# A nanobody against a surface-adhesin protein E-like domain

The target was a surface-adhesin protein E-like domain-containing protein from Betaproteobacteria. The site was a face of β-strands with its adjoining loops, and the binder was a 120-residue nanobody. All structures and binding outcomes described here came from computation rather than measurement.

Target sequence: MLGIAVCLLAAPGWANGPWEVVLETPAEVVAVDRSSLRRDTHRVSFRERRSLRGGQLDAYSQRPLREVLVKRVIDCRTRRIATLSNAVFSNDDALVEHRAVHLSDAVWKSVRQDDPVFRQVCGGS

Starting nanobody: EVQLVESGGGLVQPGGSLRLSCTTSTSFDDPLEEGWYRQAPGKQRELVASITSGGTTNYADSMKGRFTISRDNARNTVFLEMNNLTTEDTAVYYCNAKVEDDFEVNFSYWGQGTQVTVSS

Residues are numbered sequentially along each chain, without an antibody numbering scheme.

The target's strands presented hydrophobic Val68, Val70 and Val88 among polar Arg50, Arg72, Asn86, Glu97 and Arg99. Alongside ran a loop bearing Leu57, Ala59, Tyr60 and Gln62. The starting nanobody engaged both regions mainly through its third complementarity-determining region, CDR3. Each variant was made from, and compared with, the best design so far, called the incumbent.

## Lys98Leu/Phe107Leu/Ser108Lys

Per the model, this CDR3 combination probably impaired recognition severely. Binder Lys98 had rested on target Ala59 and Tyr60, and Phe107 on Leu52, Gln56 and Leu65. Binder Ser108 had hydrogen-bonded to target Gln62 and, backbone to backbone, to Leu57. All these contacts involved the loop side of the site, but no reliable complex emerged to show which mutation mattered.

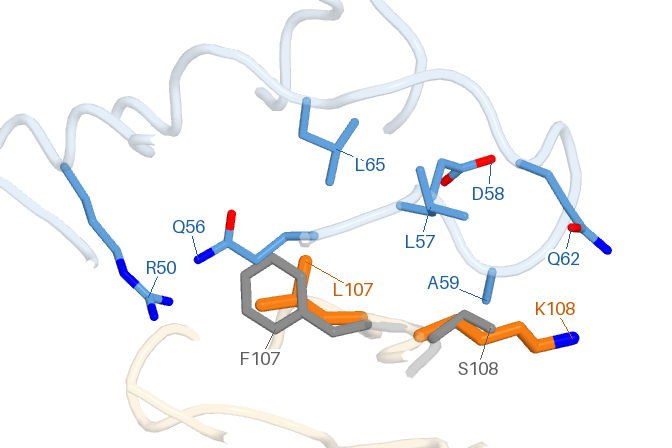
Phe107Leu and Ser108Lys near target Gln56, Leu57, Gln62 and Leu65, with old side chains gray, new ones orange and target residues blue. Only one of the repeated predictions is pictured each time, with dashes for its possible hydrogen bonds; the text follows the consensus of the predictions, so the two can differ.

## Leu32Asp/Ser108Tyr

This variant's predicted affinity was far below the incumbent's. Binder Leu32, in CDR1, had only grazed target Tyr60, whereas Ser108 had fitted against Leu57 and Ala59. A bulky ring may have crowded that loop, although the new charge could also have contributed, and the binding geometry remained uncertain.

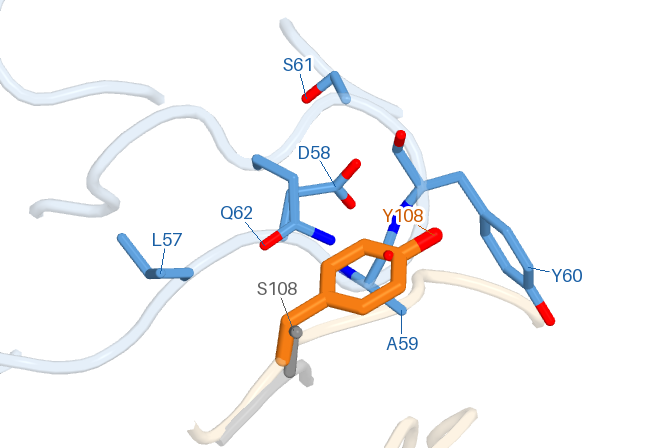
Ser108Tyr near target Leu57, Ala59 and Gln62, with the variant laid onto the incumbent's pose.

## Ser108Val

Computed affinity decreased sharply with Ser108Val alone. The valine kept the backbone bond to target Leu57 and the packing on Ala59, but had no hydroxyl to offer Gln62. Farther away, the salt bridges from binder Asp101 to target Arg50 and from Asp102 to Lys109 disappeared. The small, polar serine apparently helped seat the whole CDR3.

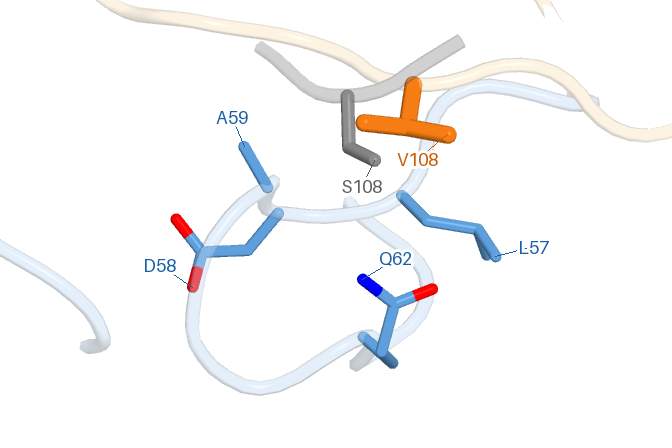
Ser108Val beside target Leu57, Ala59 and Gln62.

## Val105Leu

The takeaway for Val105Leu was that predicted binding deteriorated. Binder Val105, in CDR3, had packed on target Val68 and Val88, while leucine touched Val68 and Asn86. Binder Phe103 and Glu104 lost their backbone hydrogen bonds to target Asn86, and Asp102 lost its salt bridge. The longer side chain plausibly pushed its neighbors away from the strand.

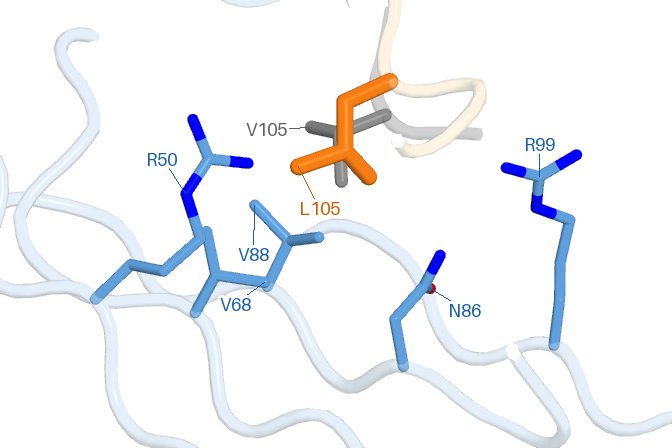
Val105Leu among target Val68, Asn86 and Val88.

## Val105Tyr/Phe107Trp

With Val105Tyr/Phe107Trp, binding dropped steeply in the model. Both mutations enlarged side chains already in contact, one with the target's Val68 and Val88, the other with its Leu52, Gln56 and Leu65. Crowding was a reasonable explanation, but no dependable pose was available to confirm it.

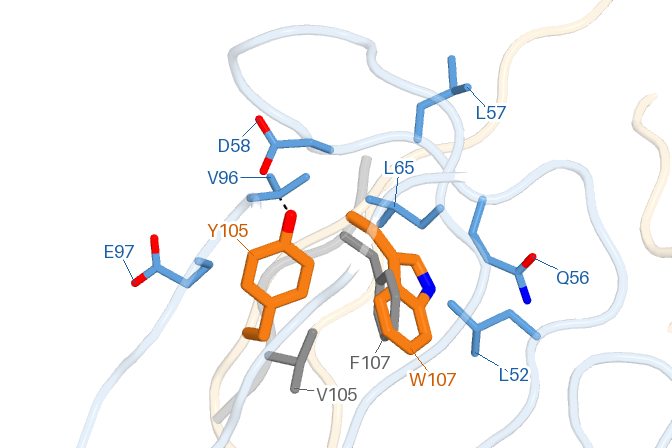
Val105Tyr and Phe107Trp with target Leu52, Gln56, Leu65 and Glu97.

## Phe107Ile/Ser108Asn

The model suggested that this pair greatly weakened recognition, and it could not place the variant with confidence. Isoleucine kept binder position 107 hydrophobic and asparagine kept 108 polar. Polarity alone may have been insufficient to replace serine's fit against the target loop, though the two mutations could not be separated.

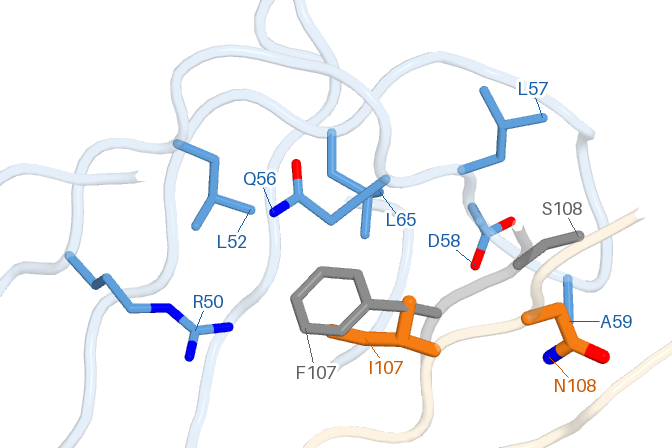
Phe107Ile and Ser108Asn near target Leu52, Gln56, Leu57 and Ala59.

## Phe107Pro

Affinity appeared much lower for Phe107Pro in the prediction, which gave no trustworthy pose. Proline removed the ring that had lain on target Leu52, Gln56 and Leu65. It also restricts the backbone, which probably mattered between binder Asn106 and Ser108, whose backbones had paired with target Ala59 and Leu57, respectively.

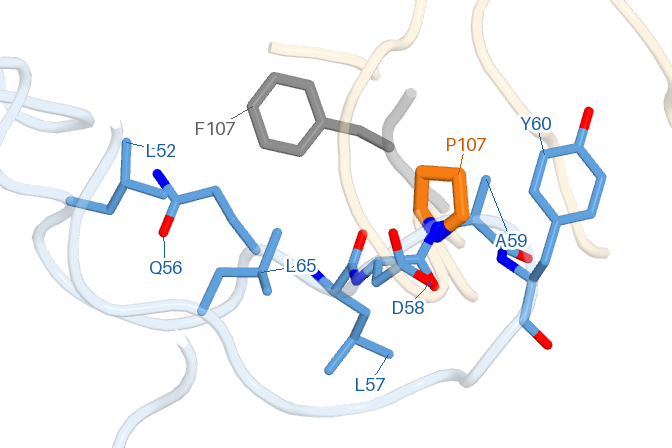
Phe107Pro near target Leu52, Gln56, Leu57 and Leu65, with the variant laid onto the incumbent's pose.

## Glu104Trp/Phe107Leu

This variant's computed affinity increased, and it became the incumbent. Binder Glu104 had made backbone hydrogen bonds with target Asn86 and Arg99. Tryptophan kept the bond to Asn86 and spread over Thr83 through Asn86, Arg99 and Val101, while binder Leu107 only brushed the target loop. Binder Asp102 gained a backbone bond to target Thr83, and Asp101 lost its bridge to Arg50.

The added packing may have helped, but neither mutation was tested alone. An aromatic ring at 107 was evidently dispensable in this setting.

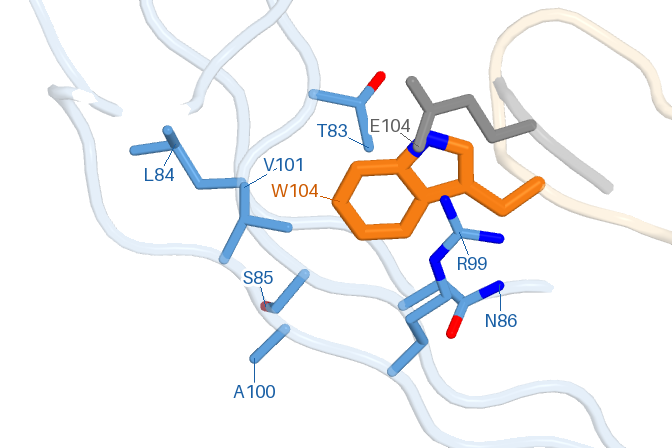
Glu104Trp against target Thr83, Ser85, Asn86, Arg99 and Val101.

## Phe103Val

For Phe103Val, predicted binding improved, and the mutation was carried forward. Like phenylalanine, valine packed on target Arg50, Val70 and Arg72 and made a backbone hydrogen bond to Asn86. Around it, binder Asp101 regained target Arg50, and Asp102 exchanged Lys109 for salt bridges with Arg50 and Arg72, although Trp104 lost its bond to Asn86. The smaller side chain seemingly let the binder's carboxylates approach the arginines without sacrificing the hydrophobic contact.

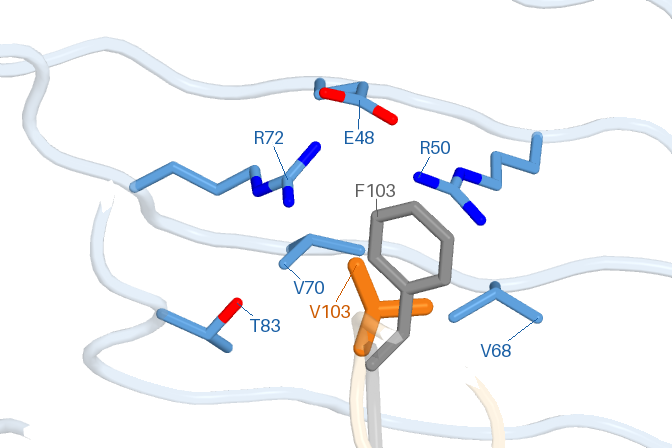
Phe103Val beside target Arg50, Val70 and Arg72.

## Leu32Ile/Trp104Gly/Asn106Lys

With these mutations, modelled binding rose, and the variant replaced the incumbent. Binder Ile32 skimmed target Tyr60 as leucine had. Gly104 gave up the tryptophan's broad packing, and Asp102 lost its bond to target Thr83.

Binder Asn106 had by then been hydrogen-bonding to target Glu97 and packing on Tyr60. Lysine lost that packing but formed a salt bridge with Glu97 and kept the backbone bond to Ala59, despite lying near the like-charged Arg99. The new ion pair was a plausible, though unisolated, source of the gain.

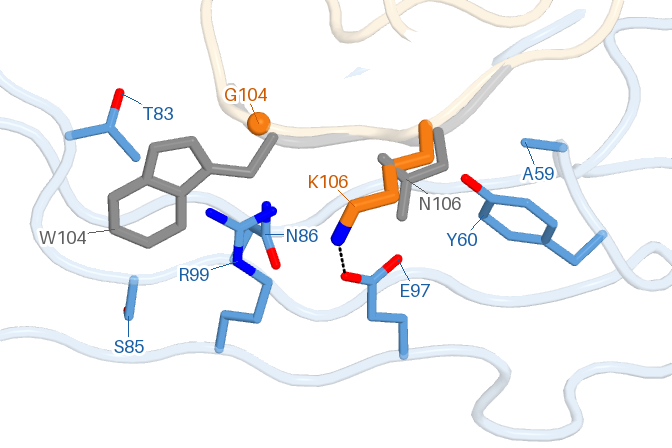
Trp104Gly and Asn106Lys near target Ala59, Asn86, Glu97 and Arg99.

## Val103Leu/Leu107Asn/Ser108Trp

According to the model, this combination probably damaged recognition badly, and the nanobody adopted a different pose. Binder Leu103 held no lasting contact, and Asn107 merely grazed target Arg50. Trp108 lay on target Leu52, Gln56, Leu65 and Val68, without serine's bonds to Leu57 and Gln62. The tryptophan may have forced the shift, but the other mutations could have shared responsibility.

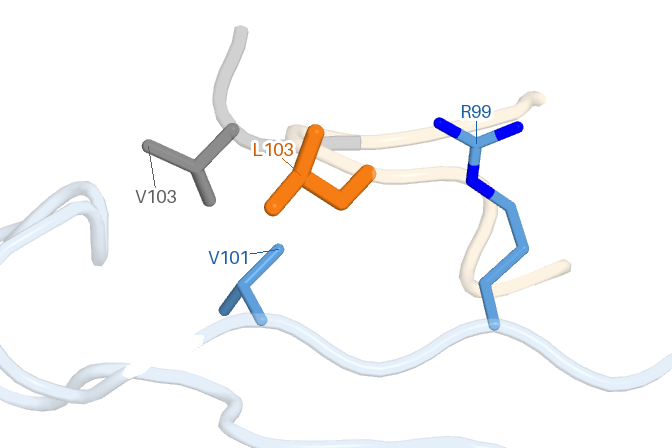
Val103Leu with target Arg99 and Val101, the incumbent having been laid onto the new pose.

## Thr56Arg

Predicted affinity for Thr56Arg was about the same as the incumbent's, and the mutation was not kept. Neither side chain at this CDR2 position made sustained contact with the target, so the added charge presumably had no partner.

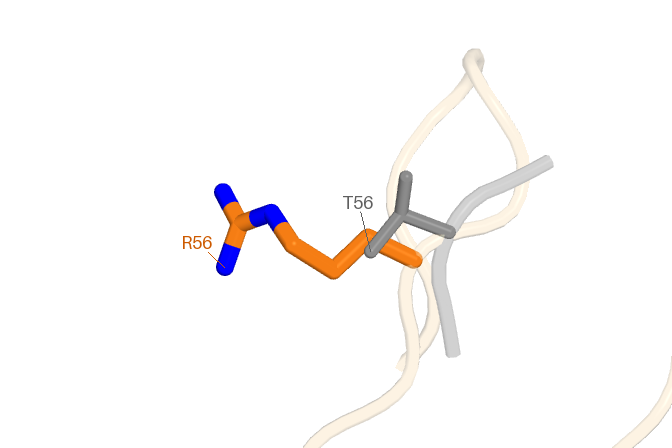
Thr56Arg, with no target residue close enough to be drawn.

## Phe28Gly/Asp30Thr/Asp102Tyr

Computed affinity was roughly maintained, and the incumbent stood. Binder position 28, in CDR1, stayed clear of the target, while Thr30 forfeited a salt bridge that Asp30 had acquired with target Lys109. Binder Tyr102 replaced the aspartate's salt bridges with packing on target Arg50 and Arg72 and hydrogen bonds to Glu48 and Arg50. Aromatic rings can lie favorably against arginine, which may have offset the lost ion pairs.

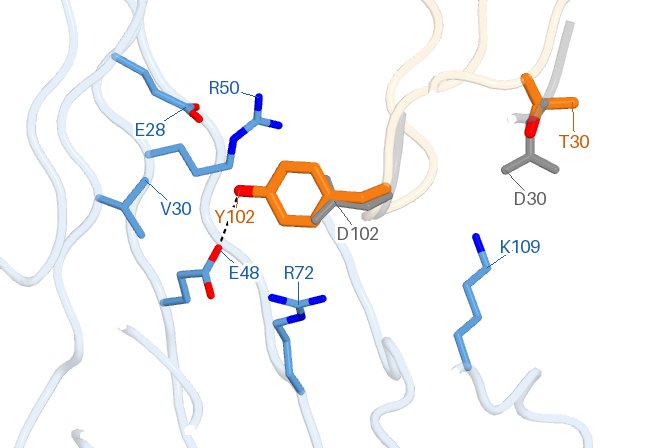
Asp30Thr and Asp102Tyr with target Glu48, Arg50, Arg72 and Lys109.

## Pro31Ile

The result for Pro31Ile was that predicted binding held about steady, so the incumbent remained. Neither residue at this CDR1 position engaged the target consistently. Neighboring binder Asp30 lost its bridge to target Lys109, suggesting that this pair contributed little.

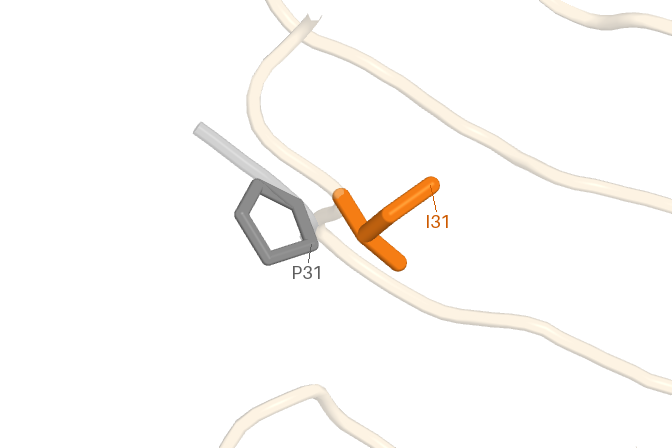
Pro31Ile, with no target residue near enough to be shown.

## Asp30Glu/Asp102Glu/Gly104Glu

With these glutamates, modelled binding changed little, and they were not adopted. Binder Glu30 preserved the bridge to target Lys109. Glu102 bridged to target Arg50 but traded the Arg72 ion pair for a backbone hydrogen bond and approached acidic Glu28 and Asp115. Binder Glu104 packed on target Thr83, bonded to Asn86 and paired with Arg99, while Lys106 lost its bridge to Glu97. Gains and losses may simply have cancelled.

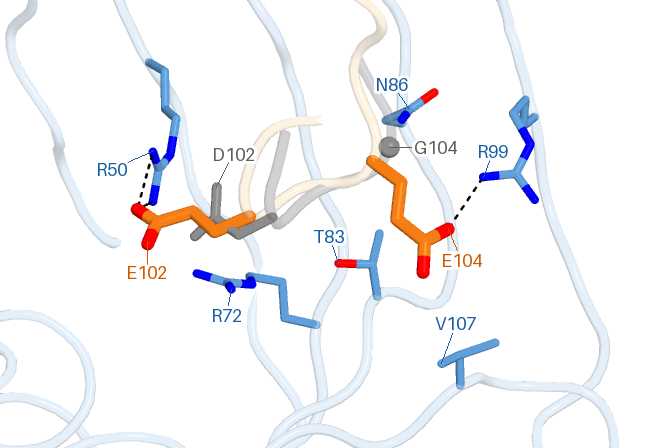
Asp102Glu and Gly104Glu near target Arg50, Arg72, Thr83, Asn86 and Arg99.

## The final design

The best design overall was the one reached with Leu32Ile/Trp104Gly/Asn106Lys. Relative to the start it carried Leu32Ile/Phe103Val/Glu104Gly/Asn106Lys/Phe107Leu, and it was predicted to bind far better, with a confidently modelled interface.

Final nanobody: EVQLVESGGGLVQPGGSLRLSCTTSTSFDDPIEEGWYRQAPGKQRELVASITSGGTTNYADSMKGRFTISRDNARNTVFLEMNNLTTEDTAVYYCNAKVEDDVGVKLSYWGQGTQVTVSS

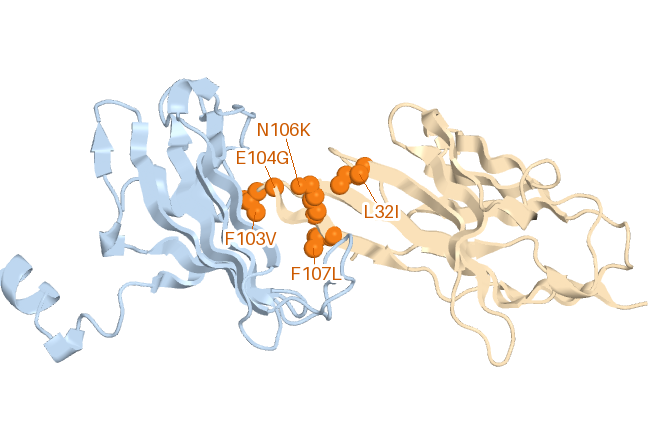
The whole final complex, with the target pale blue, the binder pale orange and side chains that differ from the start as orange spheres.

## What the target wanted from a binder

The predictions favored a CDR3 with compact side chains at its closest contacts. Valine suited binder position 103, against target Arg50, Val70 and Arg72, and position 105, against Val68 and Val88. Serine suited 108, where its backbone paired with target Leu57 and it joined framework Trp110 in hydrogen-bonding to Gln62. Binder Lys98 rested on target Ala59 and Tyr60.

Complementary charges flanked these contacts. Binder Asp101 and Asp102 faced the target's arginines, although tyrosine and glutamate were tolerated at 102 in combination with other changes. Lys106 reached target Glu97 while keeping the backbone bond to Ala59. Position 104 accommodated very different side chains, leucine sufficed at 107, and changes at 28, 30, 31 and 56 made little predicted difference.

The models argued against enlarging Val105, placing proline at 107 and, most consistently, replacing Ser108, since every variant that lacked this serine was predicted to bind far worse.